A glutamate on a β-strand, with hydrophobic side chains close by, is the most distinctive residue of the site considered here. It belongs to a KTSC domain-containing protein from Fusobacterium, and the sequence used may be only one domain of that protein.

Target sequence: MDNIFLKNLDSELLKHLEYIPDKNILVVTFQNNNEYLYENVTSEIFETLKTAKSNPLYEYSYGKCFHRLIRSFPDVYIFHKIG

The binder was a nanobody (VHH) of 126 residues.

Starting design: QVQLQESGGGLVAAGGSLRLSCAASGNTFGLWRMGWYRQAPGKERELVASIIRGGGTDYADSVKGRFTISRDNAKNTVYLAMASLKPEDTAVYYCAAKELIIYDGPPSGVKVNNYWGQGTQVTVSS

The predicted pose of the binder on its target:
């Protein structure tokens, strides 16, 4: 399966996303250019994040979606600062 | 191991253009971010531009609109097209690459390796 890239997101928090489906890994570049890797991000979770701008549950926001789905559960989505 | 080789530096008049190249060799499988840093005499090394393998780019404010980074993943080569050069752009330009290694075993883990080239001088005369 090919990696999925979203670049230059319309978000005050998130800049770029790279999803590595074979490893359930999400790599995030934030607007301040810090980079983090998140483990255990399934394709279902990533698809929800990818479509956040059309989802009223996350107020049409990538940042709110990311925070509520992933960042709020650090025991599930193990993270590493990589840059 | 990854080796980085810069080329394309030199002397150019203000307002001119240069194109830097950086070829990565060795075990380049895990390189997800490549870029250029520069260091002028007496100053700290600063990011100029970087690009992830999916094409997302980041630029220093001082070079936006004048410099363009691009990447050929098949050749593991990154380019910096520099236009409208100013004397303030005079520096040694360093290629950099970040390798991400993901270990699947128990315990799983992530290692980041940073690689640097030896630098190439860019001098912009007024």
């Amino acid at each position: 399966m090919d990696n999925i890239f979203l670049k230059n997101l319309d978000s005050e928090l998130l800049k770029h996303l790279e999803y590595i489906p074979d490893k359930n890994i999400l790599v995030v570049t934030f607007q301040n250019n810090n980079e983090y890797l998140y483990e255990n991000v399934t394709s279902e979770i990533f698809e929800t994040l990818k479509t956040a701008k059309s989802n009223p549950l996350y107020e049409y926001s990538y940042g709110k979606c990311f925070h509520r789905l992933i960042r709020s559960f650090p025991d599930v989505y193990i993270f590493h600062k990589i840059g | 191991q990854v080796q980085l080789q810069e080329s394309g530096g030199g002397l150019v008049a203000a307002g001119g253009s240069l194109r830097l190249s950086c070829a990565a060799s060795g075990n380049t499988f895990g390189l997800w971010r490549m870029g250029w840093y520069r260091q002028a005499p007496g100053k700290e090394r600063e990011l100029v531009a970087s690009i992830i393998r999916g094409g997302g780019t980041d630029y220093a404010d001082s070079v936006k609109g004048r410099f363009t980074i691009s990447r050929d993943n098949a050749k593991n080569t990154v380019y910096l097209a520099m236009a409208s050069l100013k004397p303030e752009d005079t520096a040694v330009y360093y290629c950099a690459a970040k390798e991400l290694i993901i270990y699947d075993g128990p315990p799983s883990g992530v290692k980041v390796n940073n690689y640097w080239g030896q630098g190439t001088q860019v001098t912009v005369s007024s």

All structures and binding effects described here were computed, and experiments would be needed to confirm them. Residues are numbered sequentially along each chain, not by an antibody scheme.

In the starting design, Trp32 and Arg33 of CDR1 met that glutamate, the target's Glu35. CDR2 faced the target's Phe5, Lys15, His16 and Glu18. CDR3 covered the target's Ile25, Leu37, His80 and Ile82, and reached its Lys23 and Glu39. Each mutant carried one binder edit and was compared with the running best, initially the starting design.

## Mutant 1: Trp32→Tyr

Trp32→Tyr, in CDR1, was predicted to be harmless. Like tryptophan, tyrosine hydrogen-bonded to the target's Glu35 and lay against Glu35 and Ile82. It also formed a hydrogen bond to the Ile82 backbone, with no evident benefit. The edit was not kept.

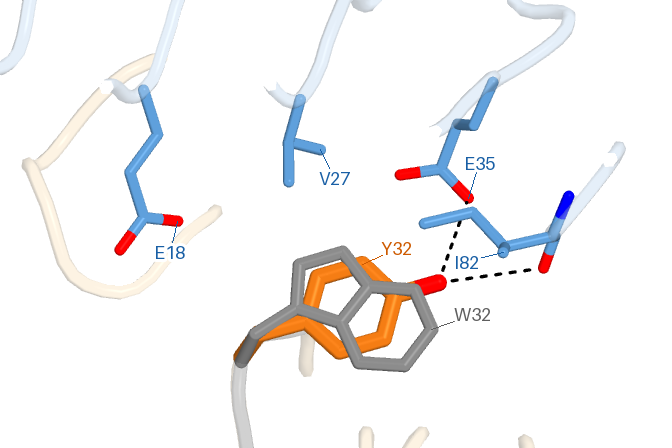
Trp32→Tyr near Glu18, Val27, Glu35 and Ile82, with the old side chain in gray, the new one in orange and target residues in blue. Each close-up shows one of several predicted models, with close polar atoms joined by dashes; only those that persist from model to model count as bonds in the text.

## Mutant 2: Val112→Tyr

Computed binding went down with Val112→Tyr in CDR3, and the edit was discarded. Valine had rested on the target's Ile82, whereas the mutant could not be placed with confidence. The aromatic ring may have been too bulky for this contact.

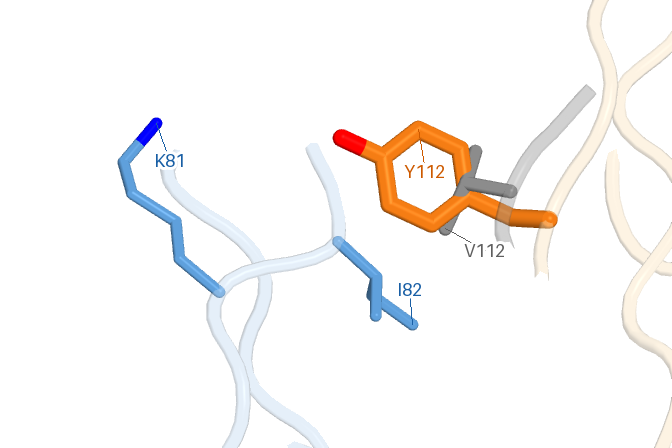
Val112→Tyr beside the target's Lys81 and Ile82.

## Mutant 3: Ile52→Thr

Ile52→Thr, in CDR2, left computed binding about level. Isoleucine had lain against the target's His16, while the smaller, polar threonine only grazed Phe5. The binder's Leu100 also lost contact with the target's Leu37. The contacts did not explain why these losses cost so little, and isoleucine was retained.

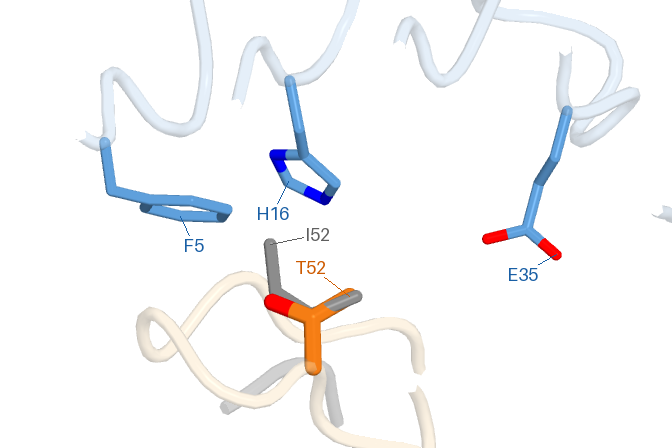
Ile52→Thr with the target's Phe5, His16 and Glu35.

## Mutant 4: Gly54→Leu

The CDR2 edit Gly54→Leu was predicted to be harmful and was dropped. Glycine had just brushed the target's Phe5 and Lys7, and with leucine no reliable binding arrangement emerged. The loop may have needed glycine's backbone freedom, or lacked room for a side chain.

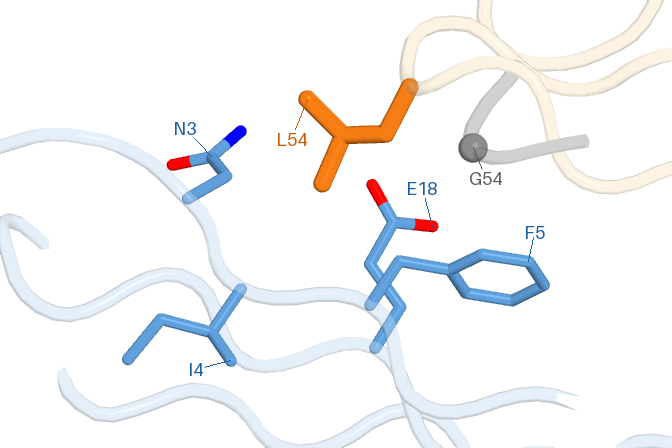
Gly54→Leu near the target's Asn3, Ile4, Phe5 and Glu18.

## Mutant 5: Asp104→Gly

With Asp104→Gly in CDR3, computed binding went up sharply, and this mutant became the running best. The aspartate's salt bridge to the target's Lys23 disappeared, and glycine made no lasting contact of its own. Further along the loop, however, Pro106 settled against the target's Asn40, Pro107 met Ile78, and the backbone of Ser108 hydrogen-bonded to Glu39. Glycine probably let the loop take a better-fitting shape, worth more than an exposed salt bridge.

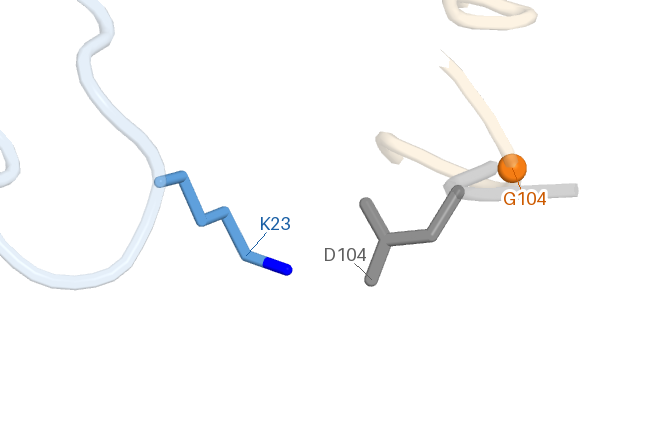
Asp104→Gly and the target's Lys23.

## Mutant 6: Val110→Thr

Val110→Thr, also in CDR3, was predicted to be strongly harmful and was rejected. Valine had sat against the target's His80, but the mutant's position on the target was uncertain. Threonine is nearly the same shape, with a hydroxyl in place of a methyl, so the result suggested that this spot required a nonpolar side chain.

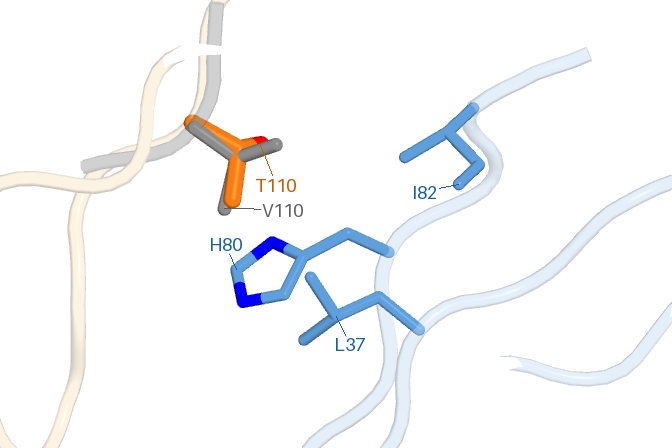
Val110→Thr among the target's Leu37, His80 and Ile82.

## Mutant 7: Val110→Tyr

Val110→Tyr sent computed binding steeply down, so valine stayed. Tyrosine extended the contact from the target's His80 to Leu37 and Ile82. Meanwhile, the binder's Pro106 and Pro107 left Asn40 and Ile78, and Ser108 lost a hydrogen bond to Glu39. The large ring apparently gained local contact by displacing the preceding stretch of CDR3.

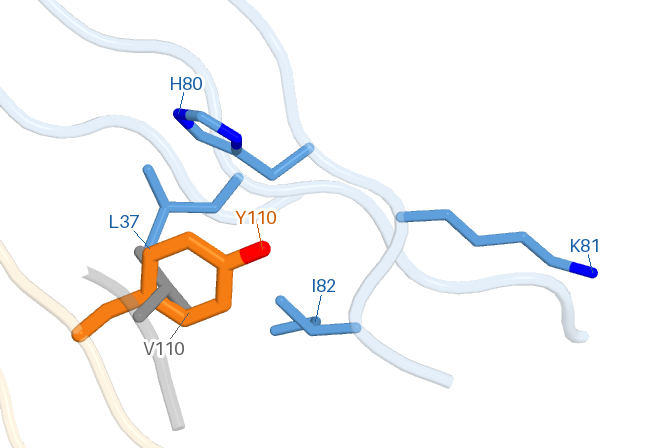
Val110→Tyr with the target's Leu37, His80, Lys81 and Ile82.

## Mutant 8: Trp32→His

Trp32→His was predicted to be helpful and entered the running best. In the preceding design, tryptophan had leaned on the target's Val27, Glu35 and Ile82. Histidine exchanged this packing for a hydrogen bond to Glu35, while the binder's Leu100 and Pro106 lost their hold on Leu37 and Asn40. A compact polar ring may have suited the acidic surroundings. Tyrosine had made a hydrogen bond to Glu35 without benefit, so that bond alone was an unlikely explanation.

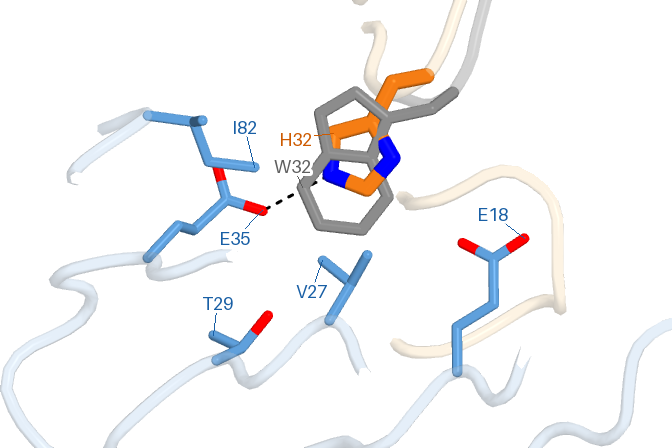
Trp32→His near the target's Glu18, Val27, Thr29, Glu35 and Ile82.

## Mutant 9: Arg33→Asn

Computed binding went down when Arg33→Asn was made in CDR1. Arginine had formed a salt bridge with the target's Glu35 and a hydrogen bond to Thr29, whereas the short, neutral asparagine scarcely reached Glu35. The binder's Leu100 and Pro106 regained Leu37 and Asn40, but this seemingly could not offset the lost charge and reach. Arginine was kept.

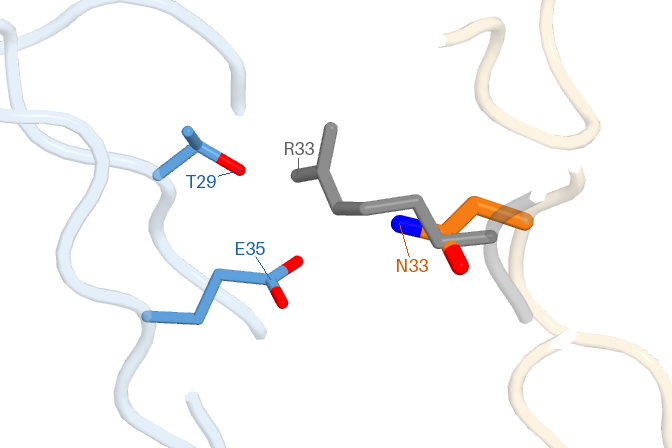
Arg33→Asn facing the target's Thr29 and Glu35.

## Mutant 10: Val110→Ile

Val110→Ile was predicted to be harmless, and the running best was unchanged. Isoleucine nestled against the target's Leu37 and His80, just as valine did in this background. Together with the threonine and tyrosine mutants, this pointed to a preference for a modestly sized aliphatic side chain.

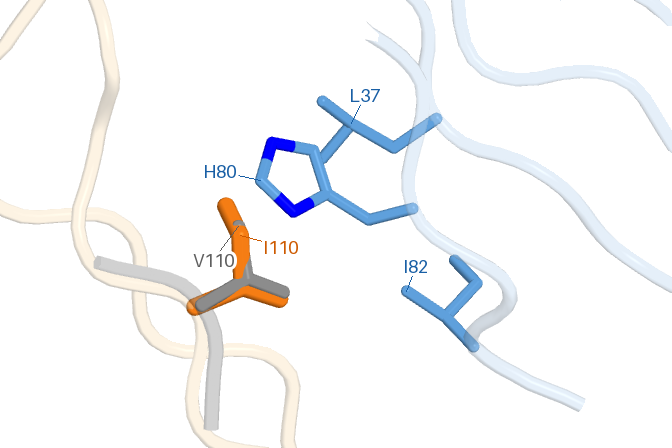
Val110→Ile beside the target's Leu37, His80 and Ile82.

## Mutant 11: Gly55→Pro

For Gly55→Pro, in CDR2, the prediction was a harmful effect, and glycine remained. Glycine had only skimmed the target's Lys7, while proline pressed against both Phe5 and Lys7. Elsewhere, the binder's Pro106 gained Asn40 and Val110 lost Leu37. The contacts gave no clear reason for the decline, although proline may have strained the turn.

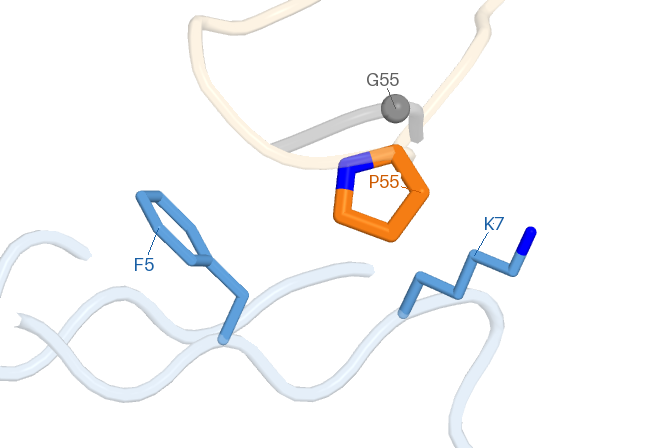
Gly55→Pro next to the target's Phe5 and Lys7.

## Mutant 12: Pro106→Glu

Pro106→Glu, in CDR3, drove computed binding far down and was not adopted. Proline had been only lightly in touch with the target's Glu39 and Asn40, and glutamate found no stable partner. The binder's His32 gained a hydrogen bond to Glu18, but Pro107 left Ile78 and the Ser108 backbone lost its bond to Glu39. Proline probably shaped the loop, and a negative charge near Glu39 may have added repulsion.

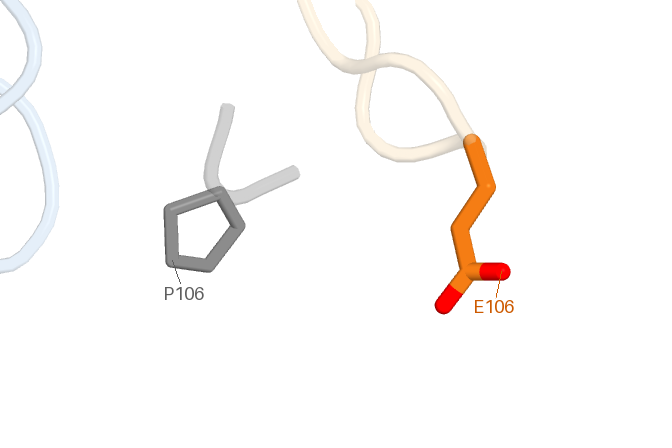
Pro106→Glu, with the old binder overlaid on the new pose and no target residue near enough to draw.

## Mutant 13: Ile52→Leu

Computed binding went up with Ile52→Leu, which was carried forward. Both isomers lay against the target's His16, and the visible difference was in CDR3, where Leu100 recovered its contact with the target's Leu37. Leucine's different branching may have seated the binder better. Since threonine had been tolerated here, hydrophobicity alone did not appear decisive.

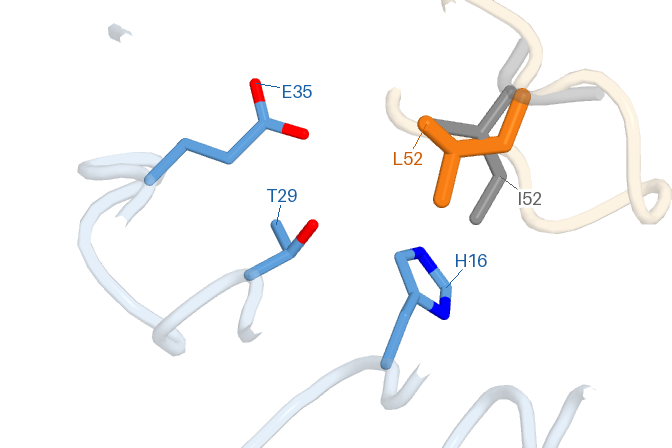
Ile52→Leu with the target's His16, Thr29 and Glu35.

## Mutant 14: Pro107→Ile

The CDR3 edit Pro107→Ile was predicted to be very harmful and was set aside. Proline had made glancing contact with the target's Glu39 and Ile78, and isoleucine made none that persisted. The binder's His32 gained a hydrogen bond to Glu18, but Leu100 lost Leu37 and the backbone bond from Ser108 to Glu39 broke. As at position 106, the proline seemed to matter mainly for loop shape.

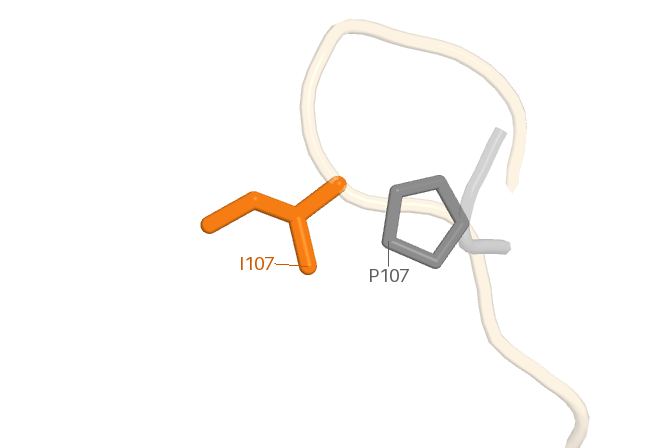
Pro107→Ile, with the old binder superposed on the new pose and no target residue within drawing distance.

## Mutant 15: Arg33→Asn

Arg33→Asn, now made in the running best containing Leu52, sent computed binding sharply down. Arginine had still engaged the target's Thr29 and Glu35, and without it no dependable model of the complex was obtained. Losses in both backgrounds suggested that it anchored the interface, and it was again retained.

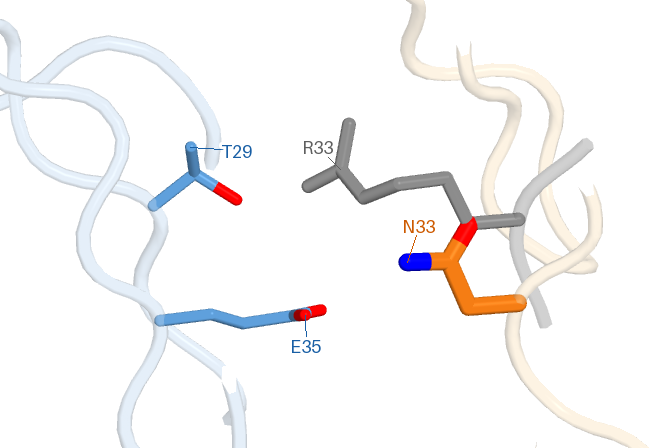
Arg33→Asn in the Leu52 background, with the target's Thr29 and Glu35.

## Mutant 16: Ser108→Tyr

Ser108→Tyr, in CDR3, was predicted to be helpful and gave a new running best. Serine had hydrogen-bonded to the target's Glu39 through both side chain and backbone. Tyrosine preserved the backbone bond and spread its ring across Lys23, Ile25 and Glu39. Covering isoleucine and the aliphatic stems of the charged residues probably outweighed the loss of serine's side-chain bond and of the contact between the binder's Leu100 and Leu37.

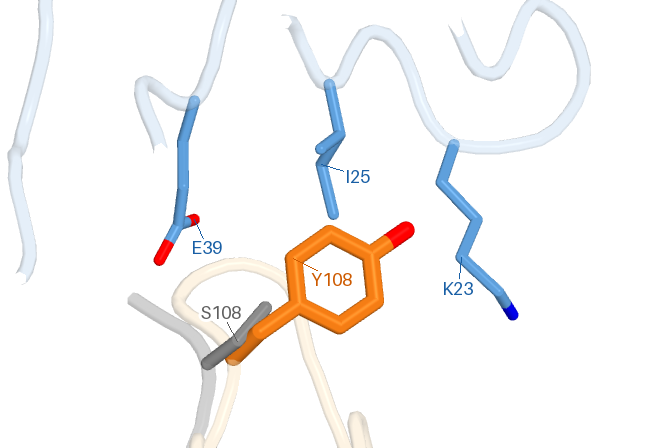
Ser108→Tyr with the target's Lys23, Ile25 and Glu39.

## Mutant 17: Val112→Trp

Under Val112→Trp, computed binding went down markedly, and the edit was rejected. Despite its size, tryptophan hardly met the target's Ile82, on which valine had rested. The binder's Arg33 also lost its hydrogen bond to Thr29, and Asp58 lost its packing against Lys15 and its hydrogen bond to His16. Such distant losses suggested that the bulky ring shifted the whole binder, consistent with the result for tyrosine here.

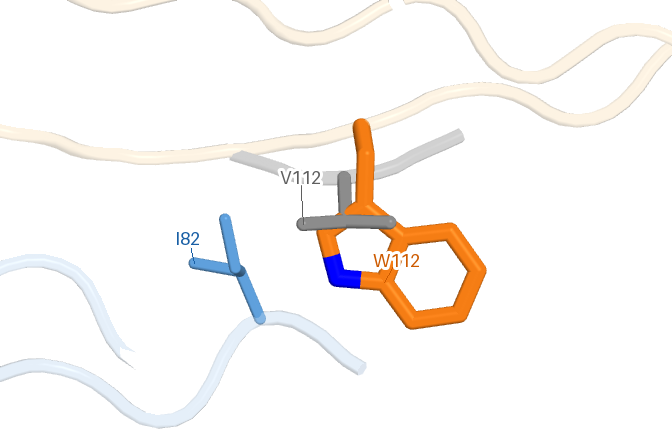
Val112→Trp and the target's Ile82.

## Mutant 18: Thr57→Ala

Thr57→Ala, in CDR2, made little difference to computed binding and was not kept. Threonine had a backbone hydrogen bond with the target's His16, whereas alanine came only marginally into contact with Asn8 and His16. That bond therefore appeared to contribute little.

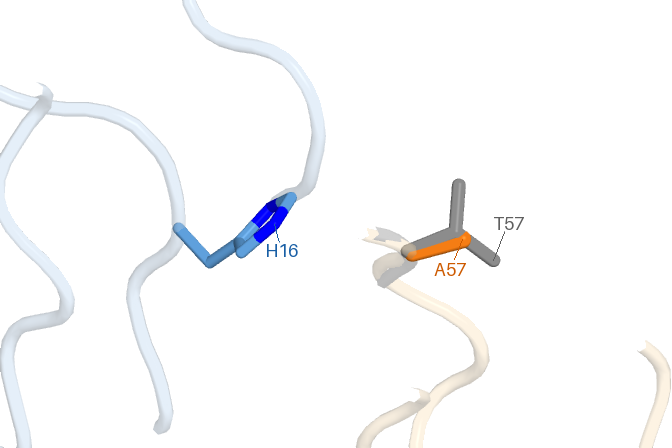
Thr57→Ala near the target's His16.

## Final design and preferences of the target

The best design overall carried Trp32→His/Ile52→Leu/Asp104→Gly/Ser108→Tyr. Its computed binding was far above that of the starting design, and its interface was modelled with confidence.

Final design: QVQLQESGGGLVAAGGSLRLSCAASGNTFGLHRMGWYRQAPGKERELVASILRGGGTDYADSVKGRFTISRDNAKNTVYLAMASLKPEDTAVYYCAAKELIIYGGPPYGVKVNNYWGQGTQVTVSS

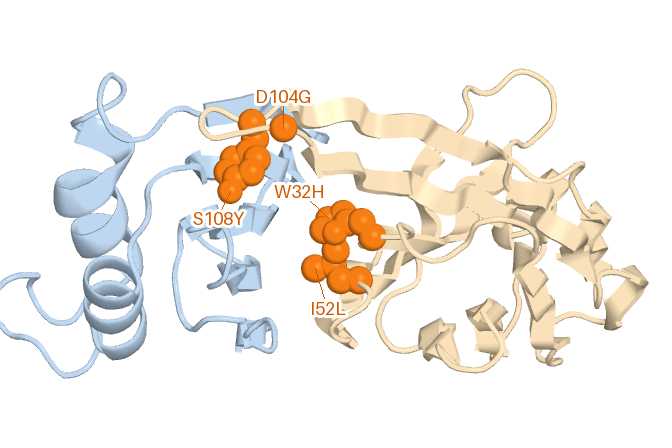
The final complex, with the target in pale blue, the binder in pale orange and side chains that differ from the start as orange spheres.

The predictions favored positive charge and hydrogen-bond donors around the target's Glu35. Binder position 33 did best with the long, charged arginine, and position 32 with histidine. Lys98 also formed a salt bridge with Glu35 in the final model, and Asp58 paired with the target's Lys15, although neither was varied. Leucine was preferred at position 52, against His16.

Over the target's Ile25, Leu37, His80 and Ile82, the predictions favored aliphatic side chains: valine or isoleucine at binder position 110 and valine at 112, alongside the unvaried Leu100 and Ile102. An aromatic ring was favored at 108, over Lys23, Ile25 and Glu39. Flexible glycine at 104 and rigid prolines at 106 and 107 appeared to position this stretch for its backbone hydrogen bond to Glu39.

The predictions disfavored shortening and neutralizing Arg33, a polar residue at 110, aromatic bulk at 110 or 112, and the tested replacements of Gly54, Gly55, Pro106 and Pro107. Extra contact at an edited position did not by itself raise computed binding, which seemed to depend as much on how the rest of the binder stayed seated.